Designing a nanobody against nitroreductase NfnB

The target is NfnB, a bacterial nitroreductase from Pseudomonadota.

Target sequence: MKVSEALDTRITCRAYTDQPVEAEKINRILQSAARSPSGGNLQPWHVWAIGGEKLAEFRSIVQSKIVDNPFGDGATEYDIYPKELSEPYKARRAKCGEDMYASINVAREDKAERQKHFNRNFDLFGAPAAMFFAIDRQMGLGQWSDLGMYIQSIMLMAREEGLHTAPQEAWALWYKTIGEFLAIPDNLMFFCGMGIGYMDENAPINTLRTDRADFNEYAHIEGF

Starting nanobody, numbered sequentially like the target: EVQLVESGGGLVQAGGSLGLSCSASGLYFFASIMGWYRQAPGKQREFVARISSLGSTDYADTVKGRFTISRDNAKNTVYLQMNSLKPEDTAVYYCSSDFMGIFDYWGQGTLVTVSS

The site combines a target loop stretch, Pro70 to Glu84, with helical residues including Phe118 and Leu173. All structures and outcomes here are computed, and none has been tested experimentally. Each candidate mutates the working design, the best binder so far, and is compared with it.

1. Thr57Tyr and Met100Trp. In CDR2, Thr57 grazes target Lys83, while Met100 in CDR3 packs against target Ile80, Tyr81 and Phe118. Computed binding goes up, and both mutations are carried forward. Tyr57 remains peripheral, but Trp100 additionally reaches target Ala170 and Leu173. Its broad ring probably fills this hydrophobic patch better, although the two mutations are not tested separately.

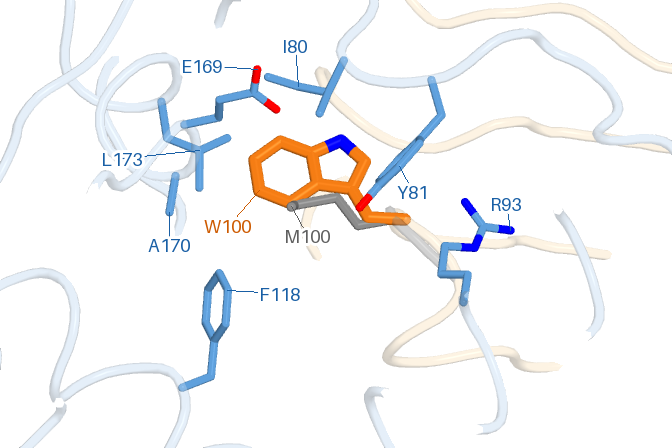
Met100Trp (old side chain gray, new orange) among target residues in blue, including Ile80, Tyr81, Phe118 and Leu173. Here and below, any dashes link polar atoms that lie close in one sampled model; the discussion ignores those that don't recur across predictions.

2. Tyr57Ile, Asp58Glu and Trp100Val. Tyr57 brushes target Lys83, Asp58 forms a salt bridge with that lysine, and Trp100 lies in the hydrophobic patch. The predicted effect is strongly negative. No reliable binding arrangement emerges, so contacts cannot explain the result, but valine may be too small to replace tryptophan.

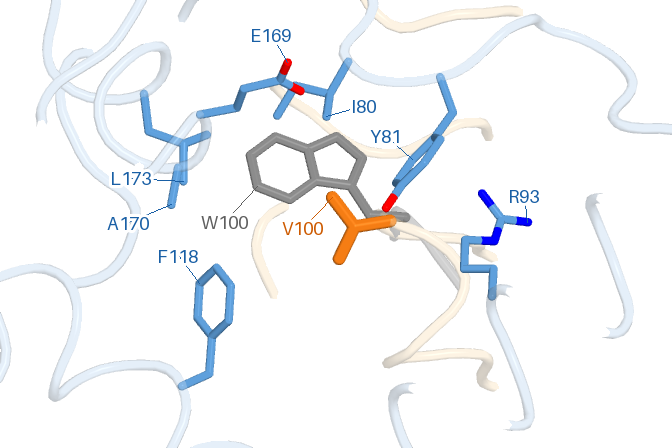
Trp100Val with target Ile80, Tyr81, Phe118, Ala170 and Leu173.

3. Phe30Tyr, Leu54Met and Tyr57Thr. Phe30 in CDR1 rests on target Gly74 and Ala75, Leu54 in CDR2 lies along target Glu77 to Asp79, and Tyr57 skims target Lys83. This candidate is a better predicted binder and becomes the working design. Tyr30 hydrogen-bonds to the backbone of target Phe71 and adds packing on Phe71, Thr76 and Leu173. Met54 keeps leucine's partners and gains a backbone hydrogen bond to Asp79. Both plausibly secure the target loop, and tyrosine at 57 appears dispensable.

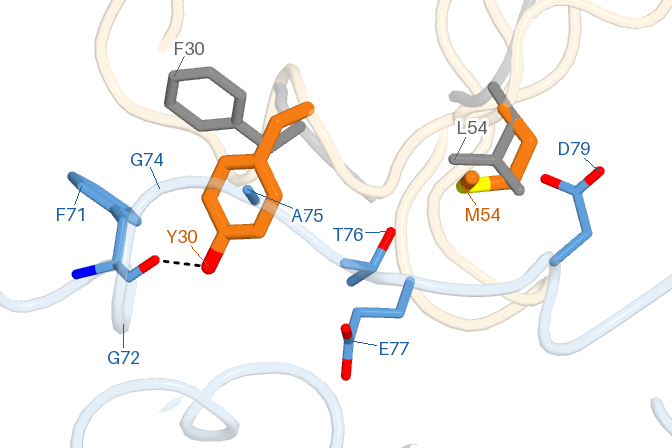
Phe30Tyr and Leu54Met beside target Phe71, Gly74, Ala75, Glu77 and Asp79.

4. Tyr30Asp, Ala31Ile and Ser53Lys. Tyr30 holds the target loop around Phe71, Ala31 lightly touches target Thr76 and Leu173, and Ser53 hydrogen-bonds to target Asp79. Computed binding goes down sharply, and the nanobody cannot be placed with confidence. Losing a ring while enlarging two small residues may spoil the fit.

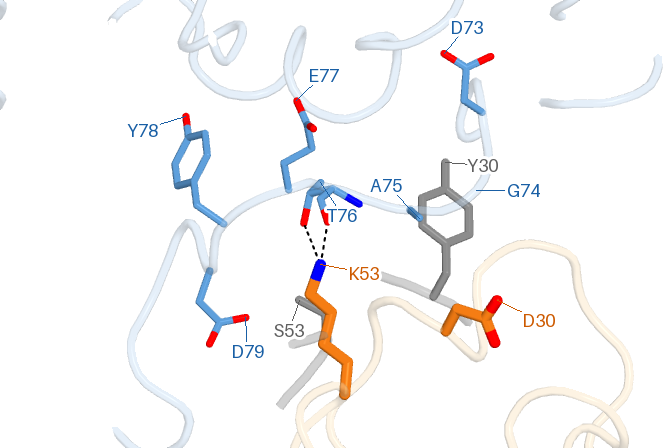
Tyr30Asp and Ser53Lys near target residues Asp73 to Asp79.

5. Leu27Val, Tyr28Met and Arg50Gln. In CDR1, Leu27 grazes target Phe71, while Tyr28 packs on target Phe71, Phe118 and Leu173 and hydrogen-bonds to the Pro70 backbone. Arg50 in CDR2 pairs with target Glu84. The result is a much poorer predicted binder. Val27 has no stable contact, Met28 keeps only Phe71, and Gln50 trades the salt bridge for a hydrogen bond to the target Lys83 backbone. Lost aromatic packing and charge pairing could both contribute.

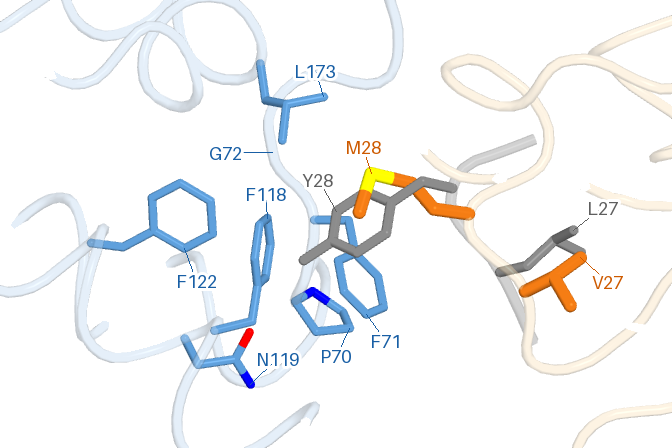
Tyr28Met and Leu27Val with target Pro70, Phe71, Phe118 and Leu173.

6. Asp58Leu and Asp98Leu. Asp58 lies against target Lys83, and Asp98 in CDR3 just reaches target Arg93. Together these are predicted to be very harmful. Leu58 packs on target Lys83 and Glu84, Leu98 stays marginal, and the binder's Trp100 loses target Leu173. Removing negative charges near positive target residues is a likely cost.

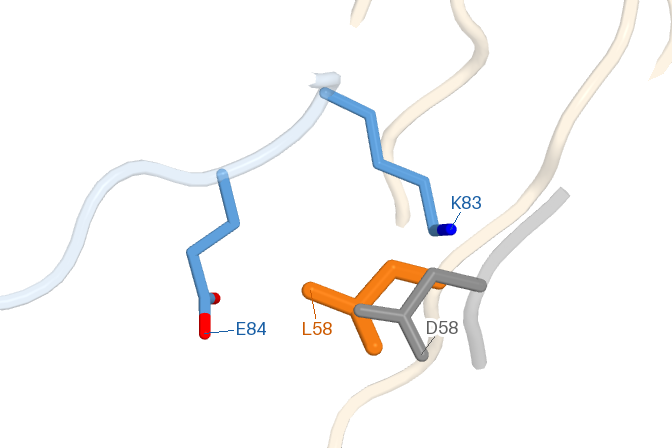
Asp58Leu beside target Lys83 and Glu84.

7. Gly26Ile and Phe99Tyr. Gly26 in CDR1 scarcely meets target Phe71, and Phe99 in CDR3 packs on target Phe118 and Leu173. Computed binding goes down steeply. Ile26 finds no steady partner, Tyr99 exchanges Leu173 for Phe71, and the binder's Tyr28 loses target Pro70, Phe118 and Leu173. Either mutation might disturb this aromatic cluster.

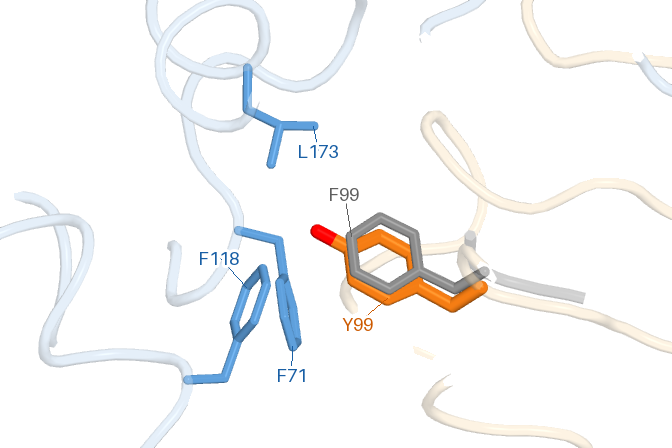
Phe99Tyr with target Phe71, Phe118 and Leu173.

8. Gly26Met and Ser56Asn. Gly26 borders target Phe71, and Ser56 in CDR2 hydrogen-bonds to target Lys83. The predicted effect is negative. Met26 makes no lasting contact, Asn56 switches to target Asp79, and the binder's Tyr28 loses the same partners as in candidate 7. The repetition suggests that glycine permits a CDR1 shape that seats Tyr28.

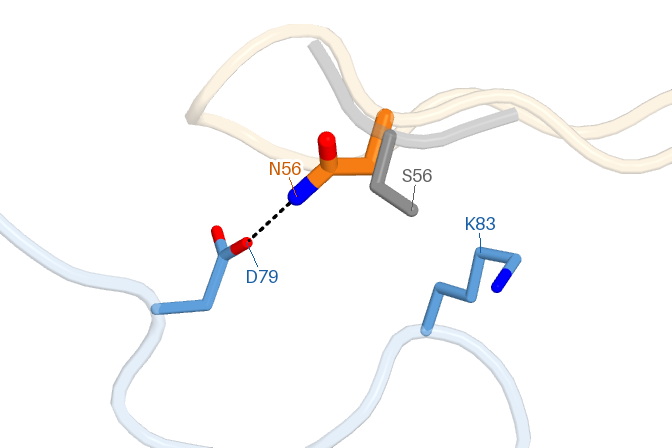
Ser56Asn near target Asp79 and Lys83.

9. Leu27Asn and Tyr28His. Leu27 brushes target Phe71, while Tyr28 spans target Pro70, Phe71, Phe118 and Leu173. This is a poorer predicted binder. Asn27 gains hydrogen bonds to the backbone of target Phe71 and Gly72, but His28, like Met28 earlier, retains only Phe71. The new polar contacts apparently cannot replace tyrosine's reach.

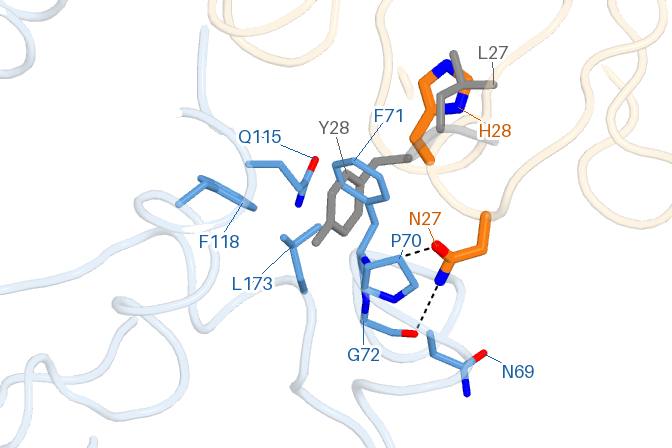
Tyr28His and Leu27Asn with target Asn69, Pro70, Phe71, Gly72 and Phe118.

10. Ile33Val and Ser53Gly. Ile33 in CDR1 packs on target Lys83, and Ser53 makes both side-chain and backbone hydrogen bonds to target Asp79. The pair is predicted to be helpful and joins the working design. Val33 still meets Lys83, and Gly53 keeps only the backbone bond. The contacts do not explain the gain, though smaller residues might ease crowding.

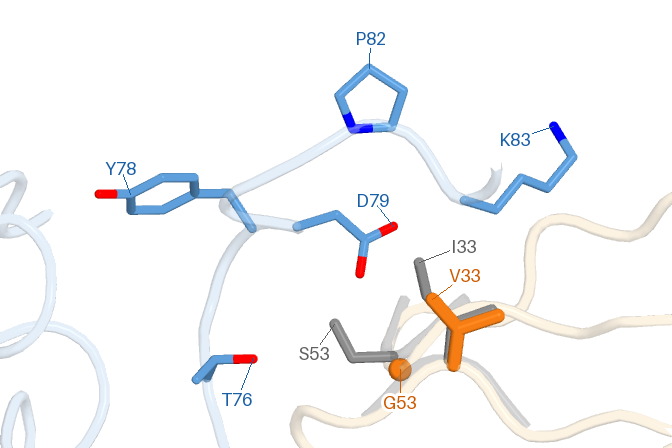
Ser53Gly and Ile33Val near target Tyr78, Asp79 and Lys83.

11. Tyr30Phe and Met54Ser. Tyr30 packs on the target loop and hydrogen-bonds to its Phe71 backbone, while Met54 covers target Glu77 to Asp79. Computed binding goes down. Phe30 preserves the packing but lacks the bonding hydroxyl. Ser54 gives up its packing for another hydrogen bond to Asp79, and the binder's Gly53 loses its bond there. This supports the reading of candidate 3 without separating the positions.

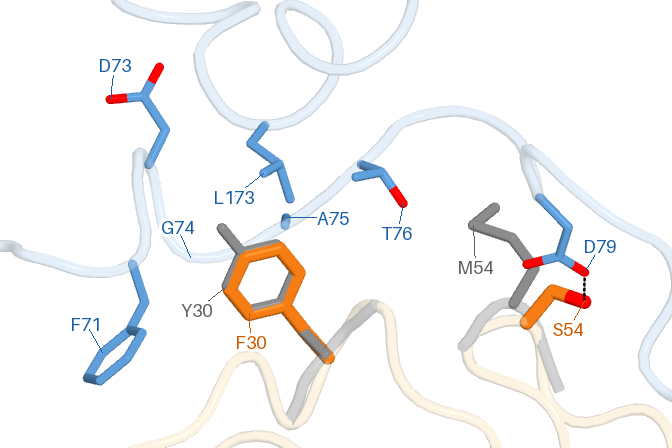
Tyr30Phe and Met54Ser with target Phe71, Thr76, Asp79 and Leu173.

12. Tyr30His and Trp100Met. Tyr30 links target Phe71, Gly74 to Thr76 and Leu173. Trp100 fills its hydrophobic patch and makes a backbone hydrogen bond to target Arg93. The mutations are predicted to be harmful. His30 loses Phe71 and Thr76, and Met100 loses Ala170, Leu173 and Arg93. Both replacements probably cover too little surface.

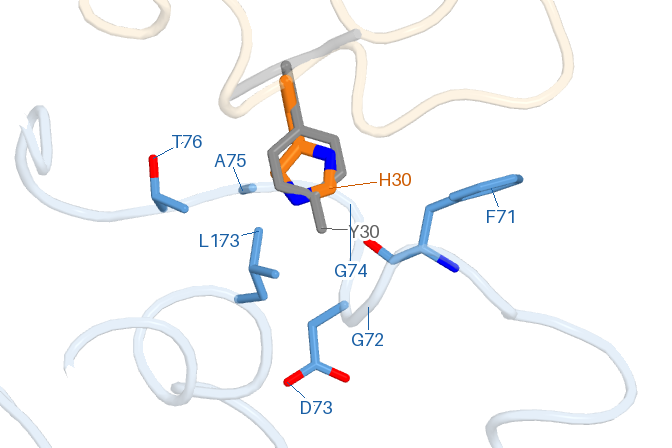
Tyr30His beside target Phe71, Gly74, Ala75, Thr76 and Leu173.

13. Ser52Leu and Gly101Asn. Ser52 in CDR2 hydrogen-bonds to target Asp79, and Gly101 in CDR3 skims target Arg93. A large negative effect is predicted. Leu52 packs on target Asp79 and Lys83 without that bond, while Asn101 packs on Arg93. The binder's Val33, Arg50 and Ser56 each lose an interaction with Lys83, suggesting that leucine crowds this polar network.

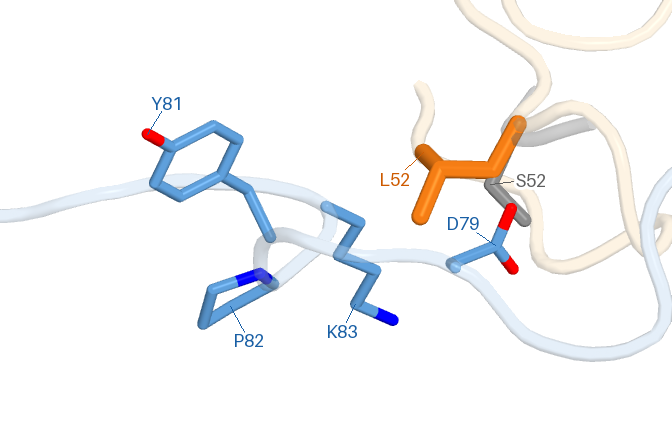
Ser52Leu with target Asp79, Tyr81, Pro82 and Lys83.

14. Gly26Asp and Tyr30Arg. Gly26 is at the edge of target Phe71, and Tyr30 grips that residue and the adjoining loop. The candidate is a far poorer predicted binder. Asp26 has no steady contact, Arg30 keeps only target Gly74 and Ala75, and the binder's Tyr28 again loses target Pro70 and Leu173. A flexible, charged chain seems ill suited to the ring's place, and losing glycine may add to the cost.

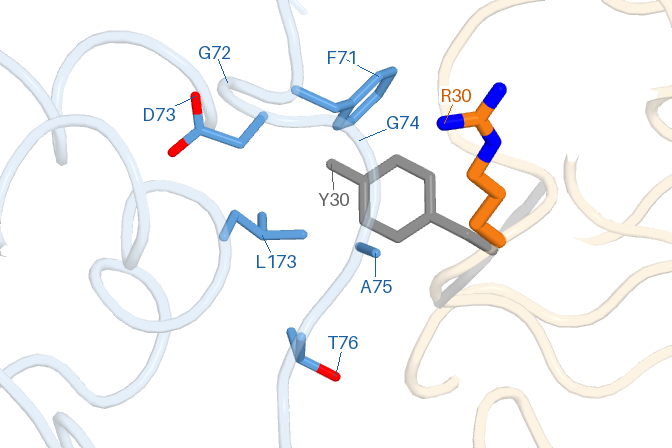
Tyr30Arg near target Phe71, Gly74, Ala75 and Leu173.

15. Ala31Lys, Ser52Arg and Asp58Gly. Ala31 grazes target Thr76 and Leu173, Ser52 bonds to target Asp79, and Asp58 pairs with target Lys83. Computed binding goes down greatly, with no dependable pose to inspect. Adding bulky positive residues while removing an acidic one plausibly disfavors the approach to Lys83.

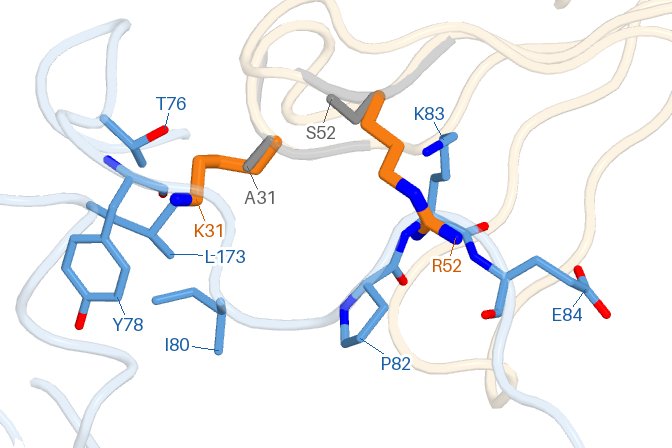
Ser52Arg and Ala31Lys, overlaid on the working design's pose, with target Thr76, Tyr78, Lys83 and Glu84.

The best design overall is candidate 10, carrying Phe30Tyr, Ile33Val, Ser53Gly, Leu54Met and Met100Trp. It is a far better predicted binder than the start, with a confidently modelled interface.

Final sequence: EVQLVESGGGLVQAGGSLGLSCSASGLYFYASVMGWYRQAPGKQREFVARISGMGSTDYADTVKGRFTISRDNAKNTVYLQMNSLKPEDTAVYYCSSDFWGIFDYWGQGTLVTVSS

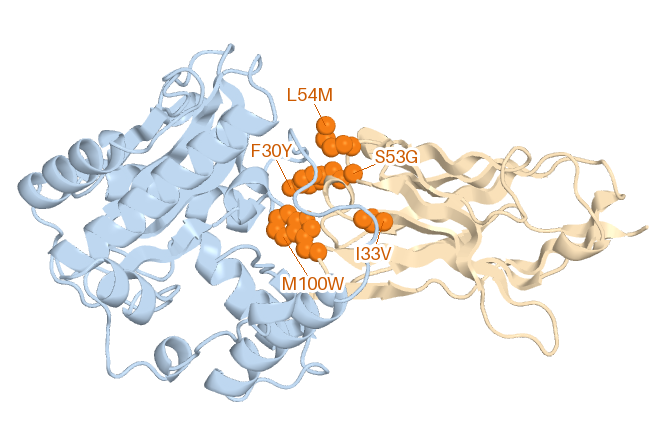
The final complex, with the target pale blue, the binder pale orange and side chains that differ from the start as orange spheres.

Because mutations came in groups, advice on single positions is inferred. The predictions favor large aromatics against the target's hydrophobic surface: binder Tyr28, Phe99 and Trp100 around target Phe118 and Leu173, and Tyr30 against Phe71 and the following loop. Both tyrosines also supply hydrogen bonds to the target backbone.

Around target Asp79, the predictions favor a small polar Ser52, a minimal Gly53 and a long nonpolar Met54. Target Lys83 and Glu84 are matched by binder Asp58 and Arg50, supported by Val33 and Ser56. The changes to avoid, on these predictions, are replacing the binder's Gly26, shrinking or charging its key aromatics, adding bulk at 31, 52 or 53, and removing the charges at 50 and 58.